# A nanobody against an Aha1-like protein from Bacteroidota

The target was the Activator of Hsp90 ATPase homologue 1/2-like C-terminal domain-containing protein from Bacteroidota.

Target sequence: MSEGKYVKQSYQFNASVADVWDALINPEKTRQYMFGCDPVTGWIPGEALDWVGAEDGITYVKGKLVQFDPPFIFSMTTYDPSAPIQDDYHVVGEYKLSHENGITTMEISQGDFSKVTNGDERFEEAKKSWKSAMEVFRKVVES

Starting nanobody (VHH), 113 residues: QVQLQESGGGLVQAGGSLRLSCAASGNISSIPSMGWYRQAPGKEREFVAAIDILALINYADSVKGRFTISRDNAKNTVYLQMNSLKPEDTAVYYCASVKRDYWGQGTQVTVSS

Computed backbone of the complex, before any changes:
Amino acid sequence: MSEGKYVKQSYQFNASVADVWDALINPEKTRQYMFGCDPVTGWIPGEALDWVGAEDGITYVKGKLVQFDPPFIFSMTTYDPSAPIQDDYHVVGEYKLSHENGITTMEISQGDFSKVTNGDERFEEAKKSWKSAMEVFRKVVES
Amino acid sequence: QVQLQESGGGLVQAGGSLRLSCAASGNISSIPSMGWYRQAPGKEREFVAAIDILALINYADSVKGRFTISRDNAKNTVYLQMNSLKPEDTAVYYCASVKRDYWGQGTQVTVSS
């Protein structure tokens, strides 16, 4: 039985759920850990969510907002509109937040990489990339 | 402004391996897309591999399975691991952020039979 290929990581922050949530959706925050990109969307599930470079206005990643339940759940599909091969399936990224005793926990899930072109290599890169991004994210939310 | 600097080129026997590096400097903390292109004498520059945000990765058919692109975000560096090299891989290899039209100066890779 195939189990799929998902990156799953958990991070804890000494910050309120509101501050962690703001860093997920606020362009002034996302630019710091998402390569200078803004999430461009009307924040309505099912509608477009694009990642656009703040300095150049270029759309680097396209997708759809899948789930948006502030301040706890944010998930989206992602794909590269300029890729020479376009898969029918698009990888889903998801943040889930919870809060207890002054600590906010963020569960990150990204997949299914088994369903996309170059999925194994993308899976390994995604593990590294999240770790790297969350080091910056921590500084943003705990400052 | 951004500067891209390639390294790791050279002469290698067919079947061998090389690892190219591309270091980005200047105002570089926000380059979403990086890639490798190559140009053989008398030919047009062609796409080799690209890596984007959210782990989006693409390869040209001619290198898939032999070349691997990767990125070290802490060093703002992109790599191209080239295995099982063939004489037809001989070219100048350019690091690029094509969407922003930033290009390195190129590094020569020569694969001898």

The site spanned loops, strands and a helical flank. Target residues M34, F35, C37, W51, Y60 and V61 formed a largely nonpolar patch, met chiefly by the nanobody's CDR1 and CDR2. CDR2 also lay against the target's helical E121, R122 and E125, while CDR3 faced its acidic D56 and D80.

All structures and outcomes here came from computation, not from experiment. Numbering is sequential along each chain, with no antibody scheme, and residues belong to the nanobody unless assigned to the target. Each mutant was made from, and compared with, the best design so far, called the working design.

## 1. N27T/Y59W

N27 in CDR1 grazed target E55, and Y59 in CDR2 rested against target E121. The N27T/Y59W mutant was predicted to bind less avidly than the starting design and was set aside. T27 made no steady contact. W59 reached target N118 as well as E121, but A55 lost its backbone hydrogen bond to target R122. The larger ring may have displaced CDR2, although neither replacement was tested alone.

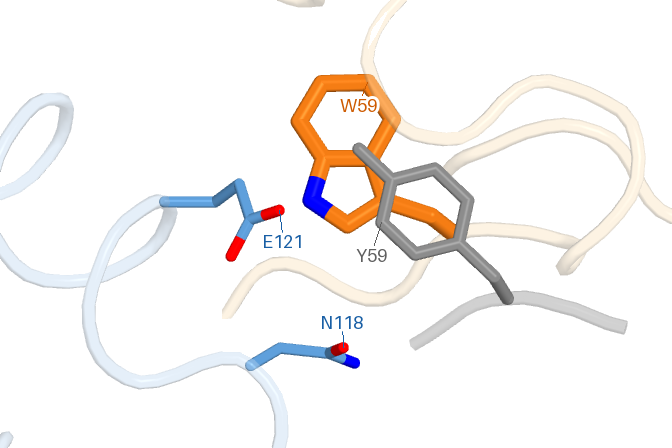
Y59W beside target N118 and E121, with the old side chain in gray, the new one in orange and target residues in blue. In every panel, a dashed line is a polar contact in that particular model; the text goes by what most predictions agree on, which may be fewer bonds.

## 2. I31L

I31 in CDR1, which only brushed target F35, was replaced by leucine. The predicted outcome was essentially no change in affinity, so the starting design remained. L31 made the same glancing contact, as might be expected from exchanging two nonpolar isomers at the edge of an interface.

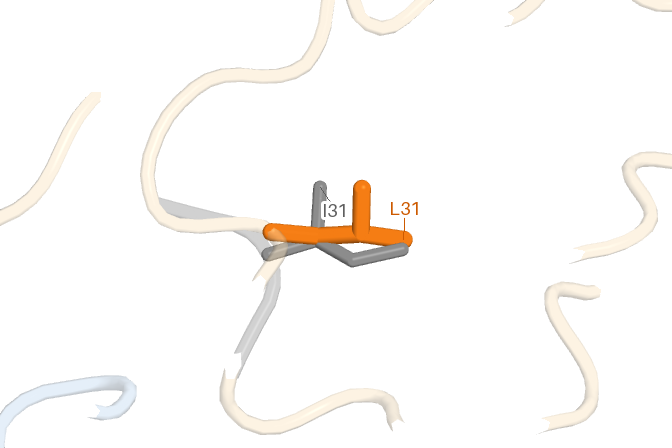
I31L, with no target residue near enough to be drawn.

## 3. I31T

The same peripheral isoleucine, near target F35, was next replaced by threonine. With I31T in place, the nanobody was modelled to bind more tightly, and this became the working design. T31 had no steady target contact. Elsewhere, S30 left target F35 and R100 gained a salt bridge to target E55. The benefit was probably indirect, with a small, polar side chain letting the loops settle differently.

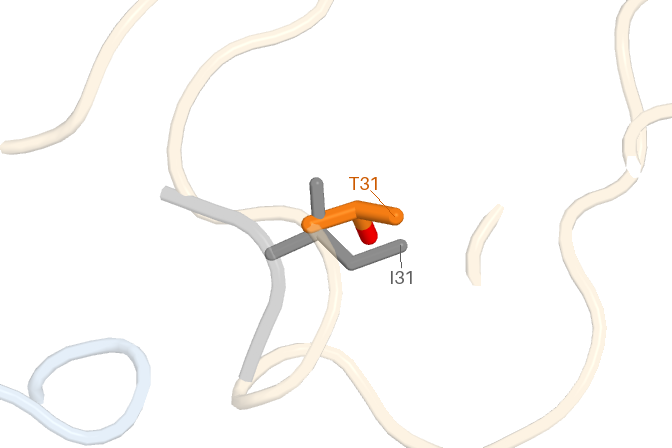
I31T, with no target residue within drawing distance.

## 4. R100Y

R100 in CDR3 formed salt bridges with target E55 and D56. When tyrosine was tried there, predicted binding dropped sharply, and arginine was kept. Y100 still lay against target D56 and hydrogen-bonded to it, but both salt bridges were gone. A neutral hydroxyl was apparently a poor substitute for a positive charge beside this acidic loop.

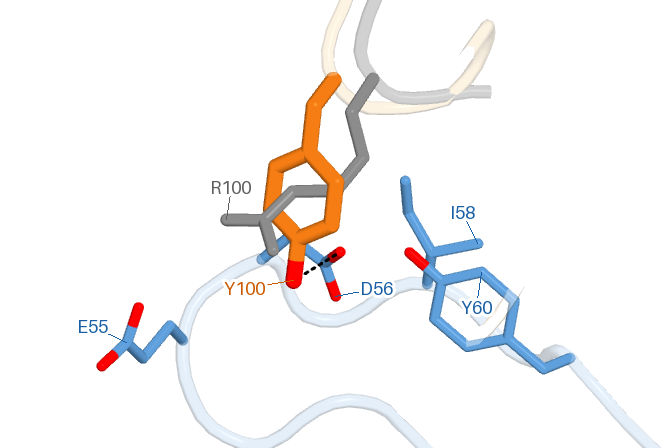
R100Y with target E55, D56, I58 and Y60.

## 5. I28T/K99S

I28 in CDR1 leaned on target F35, and K99 in CDR3 lay along target I58 and Y60. The I28T/K99S mutant was expected to bind far less avidly than the working design and was discarded. It could not be placed reliably on the target, so its contacts were unknown. Both replacements removed nonpolar surface, including lysine's long hydrocarbon stem, and either loss might have mattered.

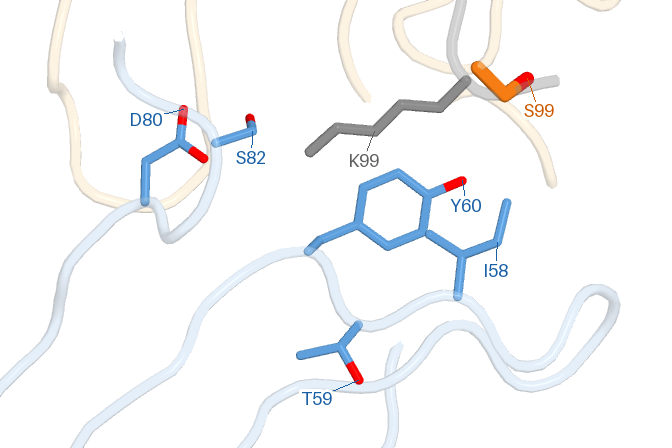
K99S laid onto the earlier design's pose, near target I58, Y60, D80 and S82.

## 6. D52S/I57P

In CDR2, D52 sat near the like charge of target D80, while I57 touched target E121, R122 and E125 and made a backbone hydrogen bond to target N118. For D52S/I57P, the prediction was a large loss of affinity, and neither replacement was kept. No dependable bound arrangement emerged. Proline restricts the backbone and lacks an amide hydrogen, which may have outweighed any relief of charge repulsion by serine.

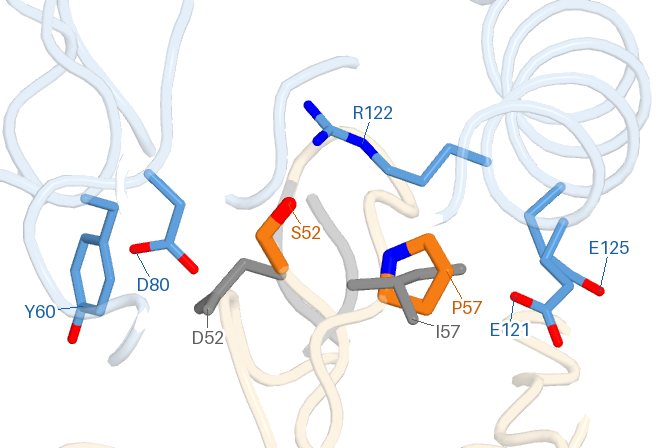
I57P and D52S with target Y60, D80, E121, R122 and E125.

## 7. I53F/V98R

I53 in CDR2 nestled against target F35, C37, W51 and V61, whereas V98 in CDR3 had no steady partner. With I53F/V98R introduced, the nanobody was predicted to bind more tightly, and both replacements were carried forward.

F53 retained the isoleucine's contacts and added target M34. R98 lay against target Y60, hydrogen-bonded to its backbone and formed a salt bridge with target D80. Framework R71 also gained a backbone hydrogen bond to target E125. Fuller nonpolar packing and charge pairing were both plausible contributors, but this mutant did not separate them.

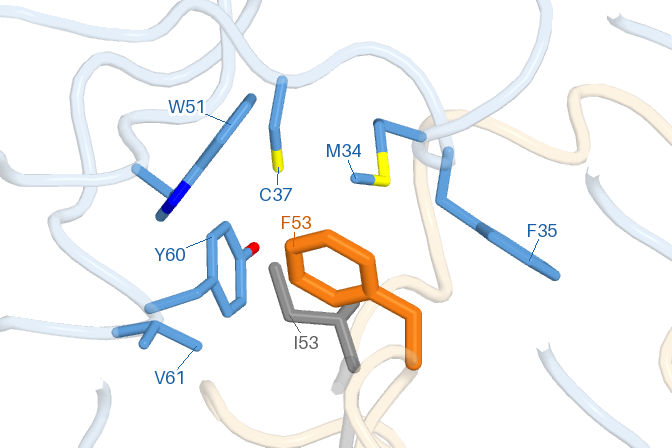
I53F among target M34, F35, C37, W51, Y60 and V61.

## 8. L54P/R98T

L54 in CDR2 contacted target M34, V61 and T78, and R98 engaged target Y60 and D80. When L54P/R98T was tried, computed binding fell steeply, leaving the working design unchanged. P54 only skimmed the surface, and T98 had no steady contact. K99 picked up a salt bridge to target D80, but the hydrogen bonds from N58 to that aspartate and from R71 to target E125 disappeared. Shortening both side chains probably loosened two loops at once.

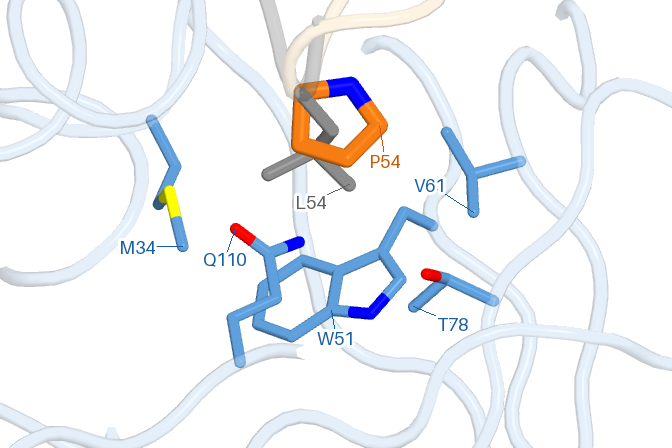
L54P with target M34, W51, V61, T78 and Q110.

## 9. T31I/R98W

T31 lay at the fringe of target F35, while R98 linked target Y60 and D80. The T31I/R98W mutant was predicted to bind much less avidly and was dropped. I31 remained peripheral, and W98 rested on target S82 without any of the arginine's interactions. Losing those was a likely cost, but so was reversing the earlier I31T replacement.

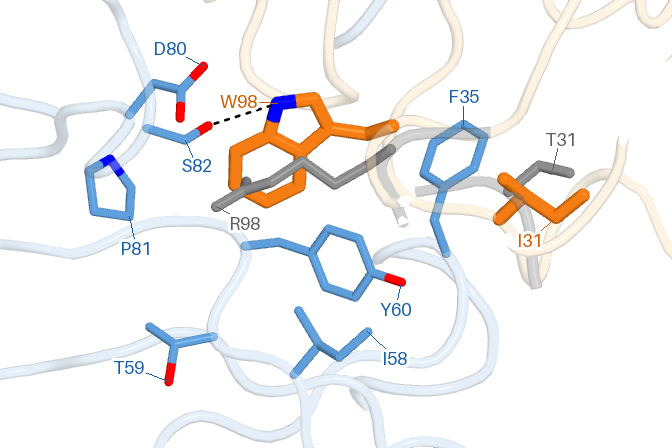
R98W and T31I with target residues including F35, Y60, D80 and S82.

## 10. P32A/K99L

P32 in CDR1 fitted against target F35, C37 and Y60, and K99 touched target I58. The predicted result of P32A/K99L was a large loss of affinity, so the working design stood.

A32 no longer reached target C37, while L99 kept the lysine's contact. S29 and A55 gained contacts, but S33, F53 and L54 parted from target Y60, C37 and M34, respectively. The loops seemed to have shifted across the nonpolar patch. Whether this followed from losing the proline ring, the positive charge or both was unresolved.

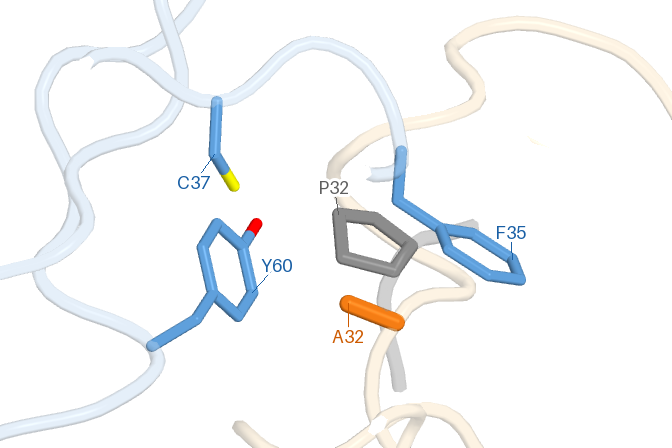
P32A facing target F35, C37 and Y60.

## 11. L56A/Y59N

In CDR2, L56 lay across target V61, Y79 and D80, and Y59 met target N118. With L56A/Y59N in place, the nanobody was modelled to bind far more loosely, and the pair was not retained. Both smaller residues made only glancing contacts. S33 also left target Y60, and R71 lost a backbone hydrogen bond to target K128. Reduced packing along CDR2 was the likely cause, with each position's share unknown.

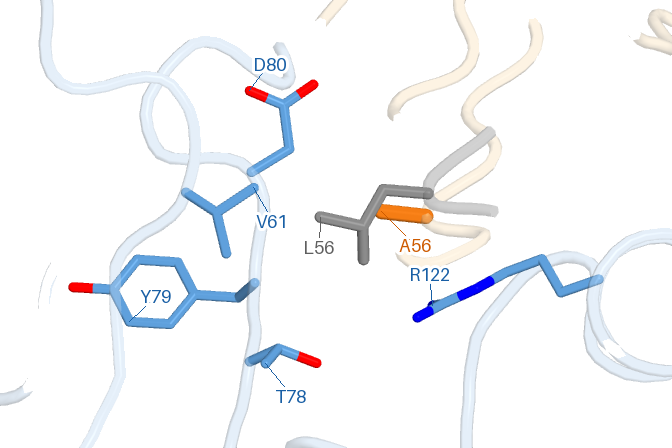
L56A with target V61, T78, Y79, D80 and R122.

## 12. F53L/I57N

F53 contacted target M34, F35, C37, W51 and V61, while I57 lay along the target's helical flank and bonded through the backbone to its N118. F53L/I57N was tried, and predicted binding declined, so neither replacement was kept. L53 lost target M34 and W51. N57 retained only target R122, and A55 left target E125. Both the aromatic ring and the isoleucine's nonpolar surface may have been missed.

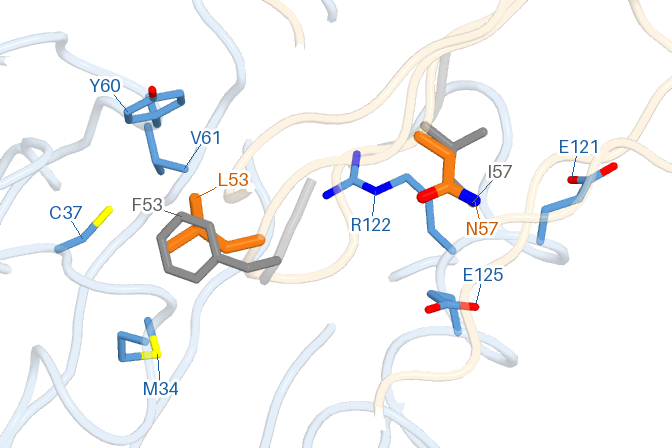
F53L and I57N with target M34, C37, Y60, V61, E121, R122 and E125.

## 13. T31D/L54V

T31 scarcely reached target F35, whereas L54 pressed on target M34, V61 and T78. The T31D/L54V mutant was expected to bind less avidly and was set aside. D31 stayed peripheral, V54 kept only target V61, and P32 lost target C37. Valine was probably too short to fill the space, although a penalty from the new negative charge could not be excluded.

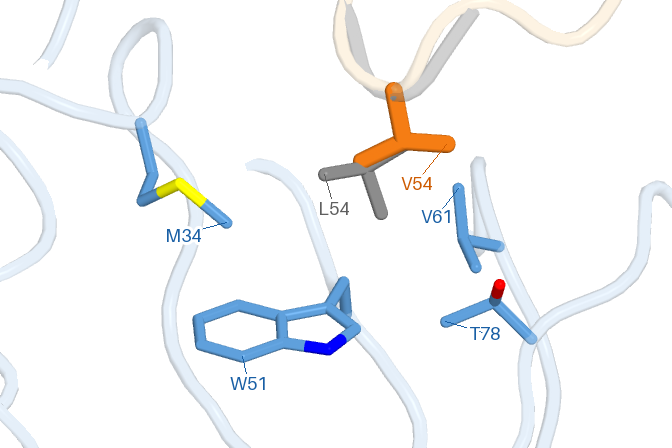
L54V with target M34, W51, V61 and T78.

## 14. P32L

P32, seated against target F35, C37 and Y60, was replaced by leucine. The computed outcome was a large loss of affinity, and proline stayed. L32 kept the same partners, and N27 and S29 gained contacts, but F53, L54 and L56 lost target C37, M34 and V61, respectively. The bulkier residue may have pushed CDR2 out of position, at a cost that the new CDR1 contacts did not repay.

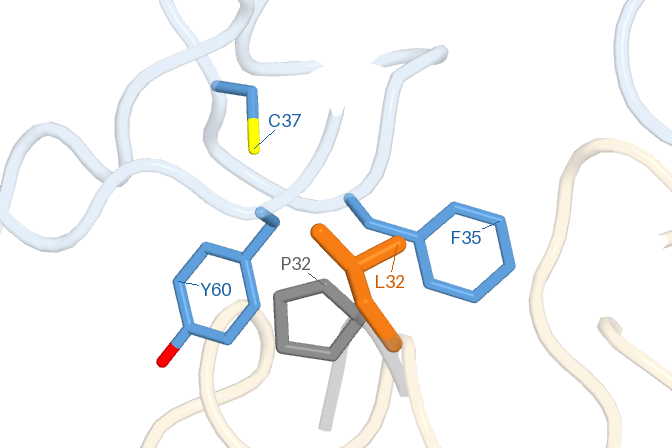
P32L beside target F35, C37 and Y60.

## 15. F53M

F53, surrounded by target M34, F35, C37, W51 and V61, was replaced by methionine. With F53M introduced, the nanobody was predicted to bind far more loosely, and phenylalanine was retained. M53 touched the same residues, so the contacts did not explain the loss. A flat, rigid ring may have fitted the patch more closely than a flexible chain.

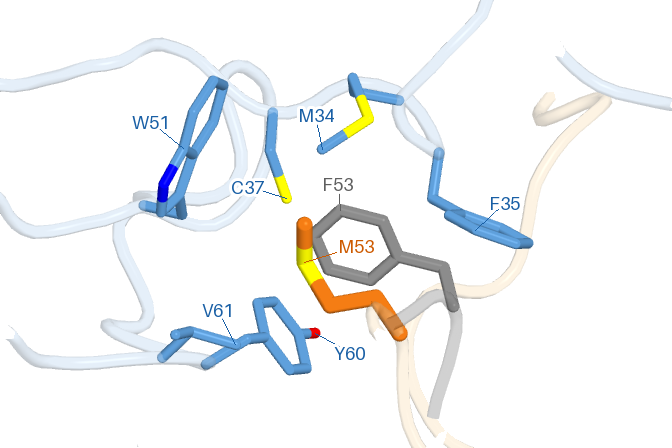
F53M among target M34, F35, C37, W51, Y60 and V61.

## 16. D52N/L54F

D52 now grazed target Y60 and V61, and L54 contacted target M34, V61 and T78. When D52N/L54F was tried, predicted binding rose, and the mutant became the working design.

N52 hydrogen-bonded to the backbone of target Y60, and F54 added target W51 and M76 to the leucine's partners. In exchange, F53 left target W51, I57 left target E125, and R98 lost its salt bridge to target D80. A neutral amide near an acidic surface and a ring reaching farther across the strands could each have helped, but neither was tested alone.

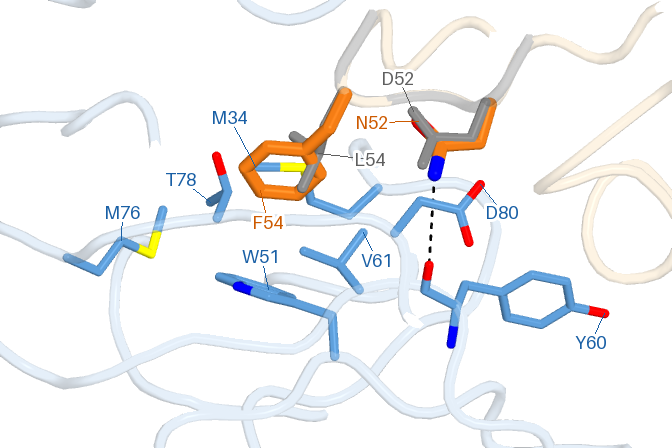
L54F and D52N with target M34, W51, Y60, V61, M76, T78 and D80.

## 17. P32A/L56N

P32 met target F35, C37 and Y60, and L56 met target V61, Y79, D80 and R122. The P32A/L56N mutant was predicted to bind about as avidly as the working design and did not replace it. A32 kept only target Y60, N56 kept target Y79 and D80, and F53 regained target W51. Neither proline nor leucine appeared essential in this setting. That cast some suspicion on K99L and Y59N in mutants 10 and 11, although the background and the replacement at 56 differed.

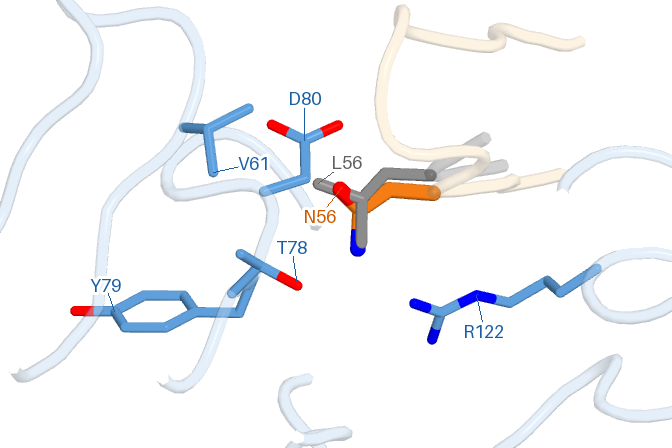
L56N with target V61, T78, Y79, D80 and R122.

## The final design and what the target favored

The best design was mutant 16, which carried I31T/D52N/I53F/L54F/V98R. It was predicted to bind far more strongly than the starting nanobody, with a confidently modelled interface.

Final sequence: QVQLQESGGGLVQAGGSLRLSCAASGNISSTPSMGWYRQAPGKEREFVAAINFFALINYADSVKGRFTISRDNAKNTVYLQMNSLKPEDTAVYYCASRKRDYWGQGTQVTVSS

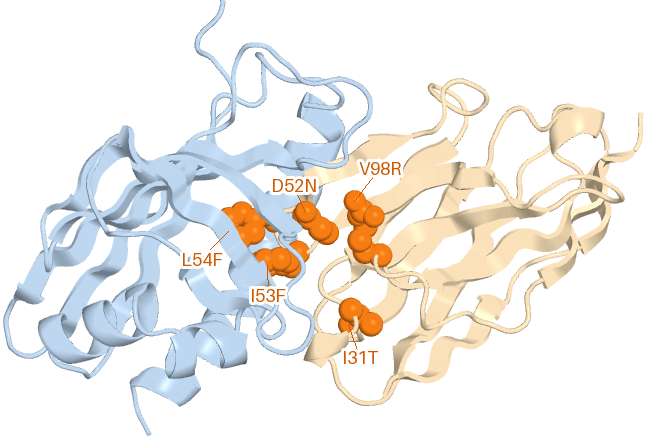
The final complex, with the target in pale blue, the nanobody in pale orange and side chains that differ from the start as orange spheres.

The predictions favored an interface carried by CDR2, with aromatic rings at 53 and 54 against the nonpolar patch around target M34, W51 and V61. The evidence was clearest at 53, where even methionine was a poor substitute. Phenylalanine at 54 was favored together with a neutral, hydrogen-bonding asparagine at 52. A55 and I57 held the helical flank through packing and backbone hydrogen bonds, while position 56 accepted leucine or asparagine.

In CDR1, the predictions preferred small, neutral threonine at 31 and a compact residue at 32. In CDR3 they favored long, basic side chains at 98 to 100, although only R100 was tested alone. Specific salt bridges were less certain, since the only steady CDR3 contact in the final model was a hydrogen bond from R98 to target S82.

The predictions argued against leucine at 32, methionine at 53 and tyrosine at 100. On the weaker evidence of paired replacements, they also discouraged proline at 54 or 57, shorter side chains on the nonpolar patch, and removal of the positive charge at 98 or 99.